Student: The target is a response regulator receiver domain protein (CheY-like), with this sequence: METAGNVVRRVILVEDDPGMREAIRALLVRVGYQVAPAVDGAEAWELLARGPRPAAVLVDLYTPRMTGHDLVARIRRTPRLAVVPIIAMSGERASRDRPAAEAFLEKPFSREQLEWALEQVGAD

The starting minibinder is: SEETEELIEEVIDELESMDLEDYPDDLQDLLLNILYVAHQMKKNGPSRISIRFLRDIIRKLKRLKREFKRDGIDEYDDVIDYFTEQLEEIVS

Modelled complex:
Amino acid sequence: METAGNVVRRVILVEDDPGMREAIRALLVRVGYQVAPAVDGAEAWELLARGPRPAAVLVDLYTPRMTGHDLVARIRRTPRLAVVPIIAMSGERASRDRPAAEAFLEKPFSREQLEWALEQVGAD
Amino acid sequence: SEETEELIEEVIDELESMDLEDYPDDLQDLLLNILYVAHQMKKNGPSRISIRFLRDIIRKLKRLKREFKRDGIDEYDDVIDYFTEQLEEIVS
Repeated sequence: METAGNVVRRVILVEDDPGMREAIRALLVRVGYQVAPAVDGAEAWELLARGPRPAAVLVDLYTPRMTGHDLVARIRRTPRLAVVPIIAMSGERASRDRPAAEAFLEKPFSREQLEWALEQVGAD
Repeated sequence: SEETEELIEEVIDELESMDLEDYPDDLQDLLLNILYVAHQMKKNGPSRISIRFLRDIIRKLKRLKREFKRDGIDEYDDVIDYFTEQLEEIVS
């Protein structure tokens, strides 16, 4: 197994708001991840379907079009992707909707909270 | 309010004009936290959670300034003071 010693852990970030997407992307980079941003579940699915498995998917549950809930369900029923760690993000109503995700981040969150969630789900 | 919305926009504009990589790790973290919560408040309006998050940032900014002063570092005072003042007005 070749890692090149420089295998960069990649997170797919699903967030429709461009400012929040950039701010969260910057936090992920500081934690040590490369980031593949997506504006919705459909764009995220394109990245997942074509590319290598990411270390994790960080997904806003309430994006328009293909919602984060729909994306999570699709990932889980796709055998190649079913084990990919998923961290769901949402506002204060997150506890009502519990997708098949390993961790949940209430927005807003700090770099420390983000790093902890990534460690808890084993993002590598 | 329109005044709070204008303050949030000013905070975002200032942060986006800065090269955050030029700042020490602890300050850089706080500035990114401000940027993130400011965008959230712009989109969703202030909330109990976002206001509490800002108050925590204000406290951390003040602590960091004292730590820098103890170490003889004053080159970040203007940045820290600016954001402390803007955030205090937003949460007031």

Tutor: Every structure and outcome here comes from computed predictions of the interface, not from measured affinities.

Student: What does Q28->W, in the binder's second helix, do?

Tutor: Predicted affinity is about the same, so the starting design remains the incumbent. Tryptophan still rests against target R30 but loses glutamine's hydrogen bond to it. New contacts elsewhere, including a salt bridge from binder K43 to target E15, bring no net gain.

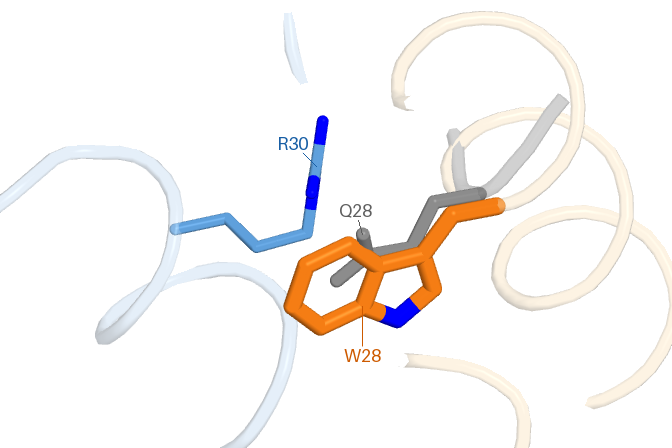
Q28->W beside target R30, with the old side chain gray, the new one orange and target residues blue. Dashes in these pictures mark polar contacts in a single prediction; the discussion ignores those that don't recur across predictions.

Student: And I49->R, in the third helix?

Tutor: The modelled interface improves, and this becomes the incumbent. Isoleucine only grazes the target. Arginine forms a salt bridge with target E106, lies against E106 and P108, and hydrogen-bonds to both their backbones. Its length and positive charge probably let it use polar groups that isoleucine cannot.

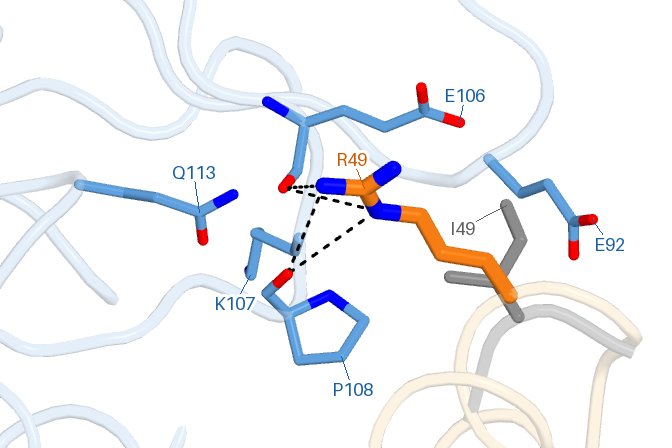
I49->R with target E92, E106, K107, P108 and Q113.

Student: How does N33->W, in the second helix, fare?

Tutor: Predicted affinity is much lower, so N33 stays. Asparagine makes little contact, whereas tryptophan presses against target A23, I24, L27, P108 and F109 and hydrogen-bonds to the F109 backbone. But the binder shifts, and its D25 and D29 lose their salt bridges to target R30, with D25 pairing with target R111 instead. Making room for the ring seems to cost more than it earns.

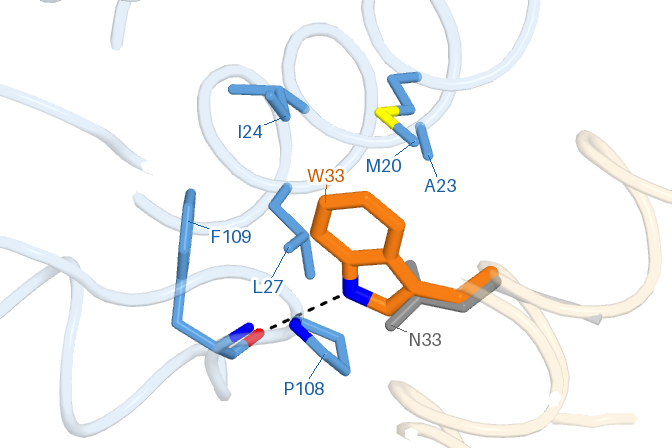
N33->W, with the old binder laid onto the new pose, near target M20, A23, I24, L27, P108 and F109.

Student: What about Q40->G, further along that helix?

Tutor: It is predicted to be harmful and is dropped. Glutamine touches target M20, K107 and P108 and hydrogen-bonds to the K107 backbone, while glycine hardly reaches M20. The lost contact may matter, as may glycine's tendency to destabilize helices.

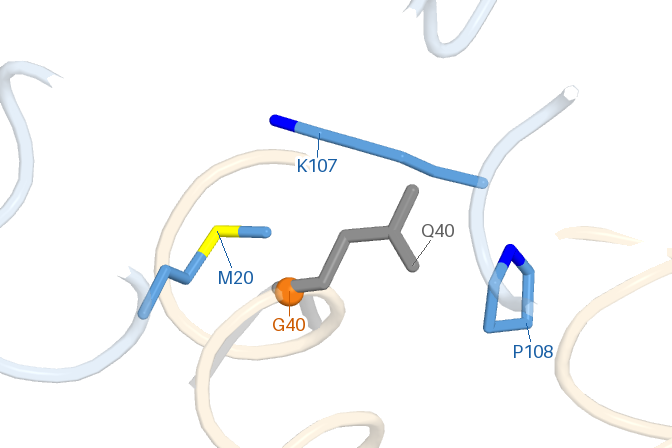
Q40->G with target M20, K107 and P108.

Student: What happens with Y36->Q, in the same helix?

Tutor: Predicted affinity is much higher, and the mutation joins R49 in the incumbent. Tyrosine lies against target M20, I24, P108 and F109. Glutamine keeps the M20 and P108 contacts and adds a hydrogen bond to the F109 backbone. Elsewhere, binder L35 meets target A23 and binder D25 settles against target R30, though binder Q28 and Q40 lose hydrogen bonds. The gain could reflect the new bond or a better fit for a smaller side chain.

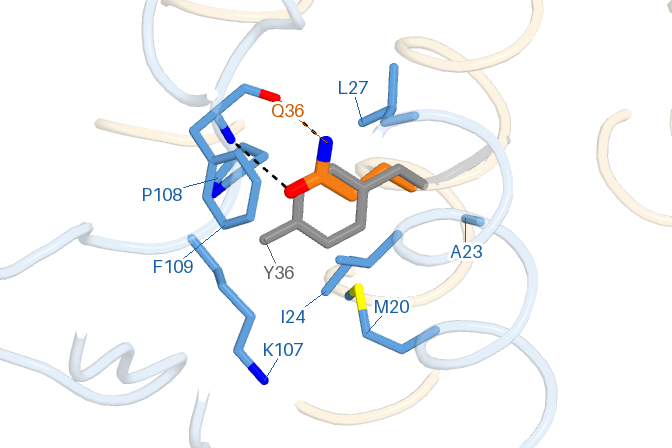
Y36->Q among target M20, A23, I24, L27, K107, P108 and F109.

Student: How does N33->W do on this incumbent?

Tutor: The modelled interface deteriorates sharply, and the mutation is again discarded. Where asparagine skims the surface, tryptophan now leans on target S110. Some hydrogen bonds appear elsewhere, but binder D25, H39 and K43 lose packing against target R30, M20 and D17, respectively. Both attempts suggest that this position has little room for a large ring.

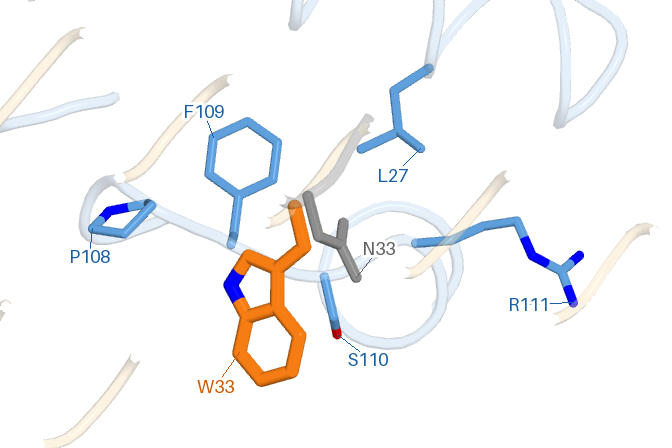
N33->W with target L27, P108, F109, S110 and R111.

Student: And D25->N, early in the second helix?

Tutor: It is predicted to be harmless, but without a gain the incumbent keeps D25. Asparagine preserves the packing and backbone hydrogen bond with target R30 and gives up the salt bridge. That bridge looks dispensable, perhaps because binder D29 also pairs with this arginine.

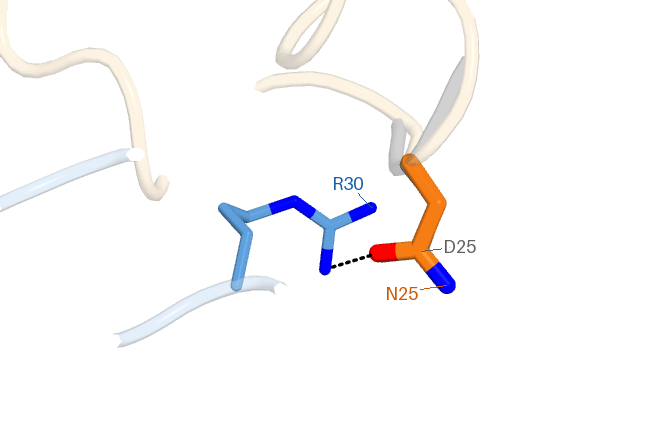
D25->N beside target R30.

Student: What comes of F68->L, in the third helix?

Tutor: Predicted affinity hardly moves, and F68 stays. Neither side chain has a lasting contact with the target. Binder Q28 regains its hydrogen bond to target R30, to no evident benefit.

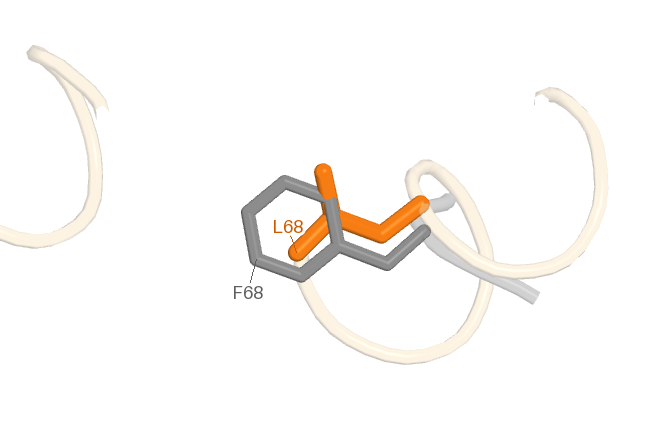
F68->L, with no target residue close enough to be drawn.

Student: How about Q40->M, in the second helix?

Tutor: The modelled interface is about as good as before, so the incumbent stands. Glutamine by now rests only on target M20. Methionine also reaches target G91, K107 and P108, and binder R49 gains a hydrogen bond to the K107 backbone. The contacts don't explain why these additions bring nothing.

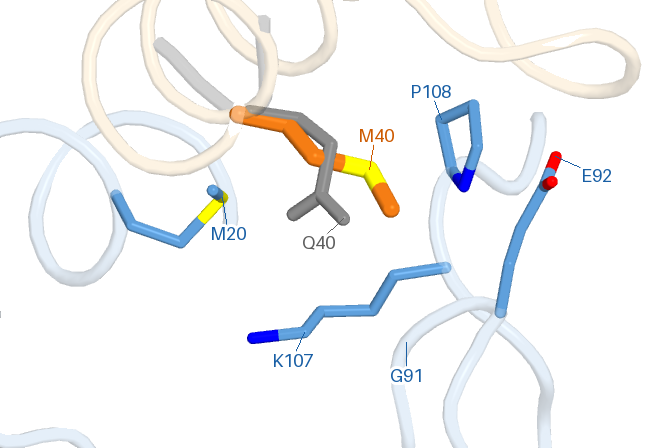
Q40->M with target M20, G91, E92, K107 and P108.

Student: What does F53->I do in the third helix?

Tutor: Predicted affinity is lower, so F53 is retained. Its ring spans target P108, F109 and S110, while isoleucine reaches only P108. Binder R49 also loses its packing on that proline, although binder Q40 gains some. The broad aromatic face probably covers this target loop better than a short, branched side chain.

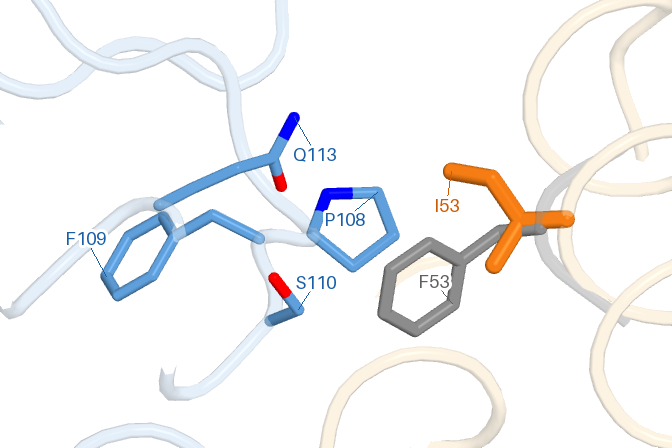
F53->I with target P108, F109, S110 and Q113.

Student: And Q28->Y, in the second helix?

Tutor: This round is neutral for predicted affinity, and Q28 stays. Tyrosine lies against target R30 just as glutamine does, while binder L32 loses contact with that arginine. As with tryptophan, a ring here offers no apparent advantage.

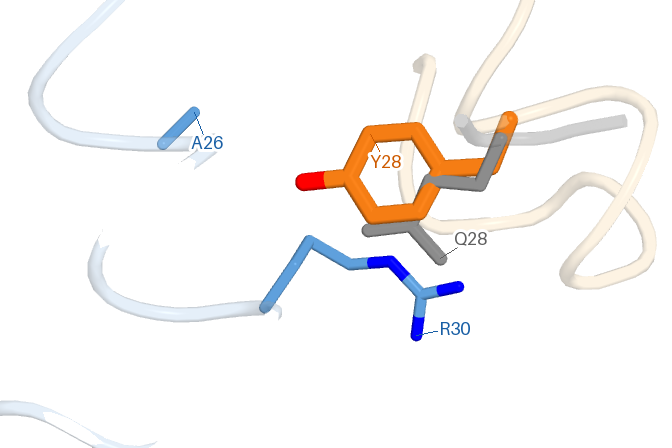
Q28->Y near target A26 and R30.

Student: What happens with Q40->Y?

Tutor: It is predicted to be harmless, and is not carried forward. Tyrosine adds target K107 and P108 to glutamine's contact with M20. Since glutamine, methionine and tyrosine fare alike and glycine fares worse, having a substantial side chain may matter more than its chemistry.

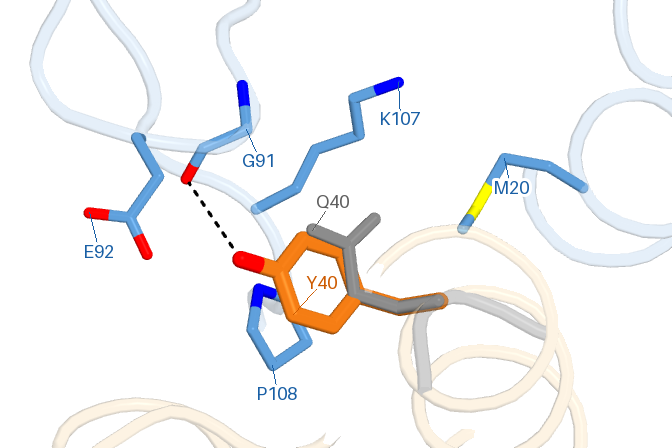
Q40->Y with target M20, G91, E92, K107 and P108.

Student: How does Q36->L fare?

Tutor: Predicted affinity is essentially unchanged, so Q36 remains. Leucine loses the hydrogen bond to the target F109 backbone and instead nestles against target A23, I24, P108 and F109. That bond is therefore unlikely to be essential. Greasy contacts may replace it, or glutamine's advantage over tyrosine may lie mostly in its smaller size, which leucine shares.

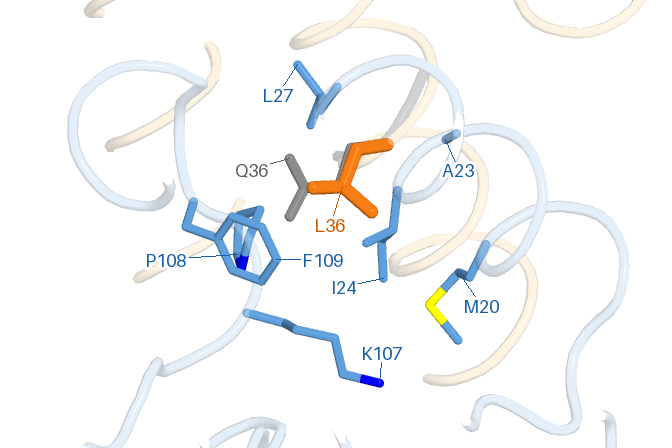
Q36->L among target M20, A23, I24, L27, K107, P108 and F109.

Student: What about K43->R, late in the second helix?

Tutor: The modelled interface holds steady, and the incumbent keeps lysine. Both side chains touch target D17, and the salt bridge moves from target D16 to D17. Either positive residue seems to suit this acidic loop.

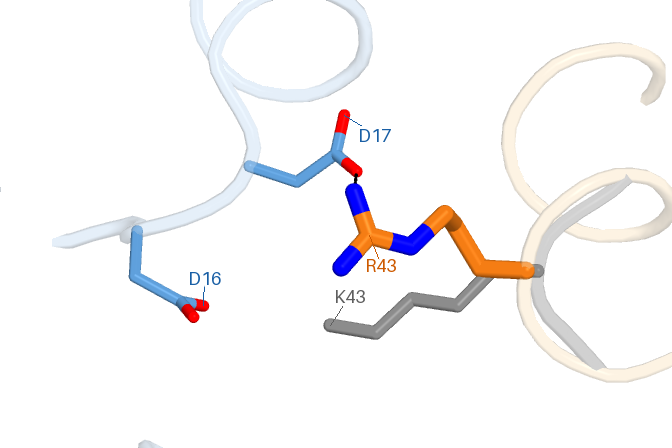
K43->R beside target D16 and D17.

Student: What does Q28->E do?

Tutor: It leaves predicted affinity about where it is and is not adopted. Glutamate keeps the contact with target R30 and adds a salt bridge. Binder D25 and D29 already pair with that arginine, so another acid may be redundant.

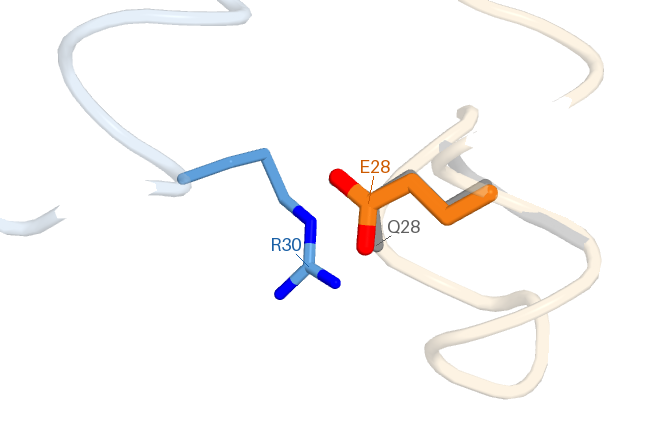
Q28->E beside target R30.

Student: And N44->S, also in the second helix?

Tutor: The mutation is predicted to be neither helpful nor harmful, so N44 stays. Neither asparagine nor serine engages the target consistently, which probably explains the indifference.

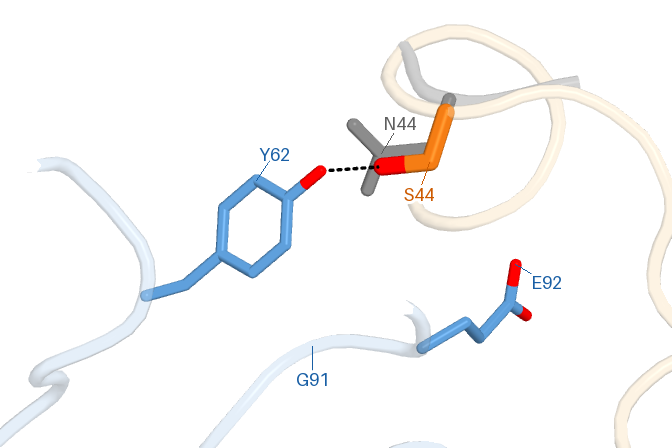
N44->S with target Y62, G91 and E92.

Student: Which design is best overall?

Tutor: The one carrying I49->R/Y36->Q. Its predicted affinity is much higher than the starting design's, and its interface is modelled with confidence. Its sequence is: SEETEELIEEVIDELESMDLEDYPDDLQDLLLNILQVAHQMKKNGPSRRSIRFLRDIIRKLKRLKREFKRDGIDEYDDVIDYFTEQLEEIVS

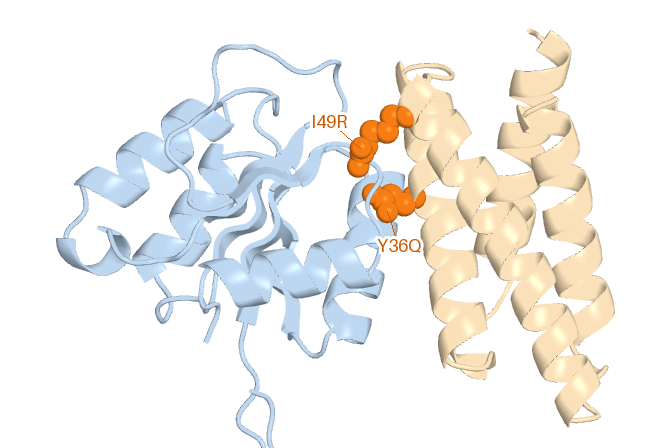
The final complex, with the target pale blue, the binder pale orange and the I49->R/Y36->Q side chains as orange spheres.

Student: So what does this target want from a binder?

Tutor: The predictions favor a close fit around target E106 to S110. That means arginine at binder position 49 for target E106 and the nearby backbone, phenylalanine at 53 across target P108 to S110, and a medium-sized residue at 36, glutamine or leucine, in preference to tyrosine. Position 40 appears to need a substantial side chain against target M20, but accepts several kinds.

Around these, the modelled binder sets a positive residue at 43 by target D16 and D17, and its D29 pairs with target R30 and R111. Binder L32, L35 and H39 line the target helix from G19 to R30, and binder V37 touches target P108, though these four and D29 are untested by mutation.

The predictions disfavor tryptophan at binder position 33, glycine at 40 and isoleucine at 53, and give no reward for a ring or an extra acid at 28. They appear to favor added contacts only at certain positions, and only when the rest of the interface stays seated.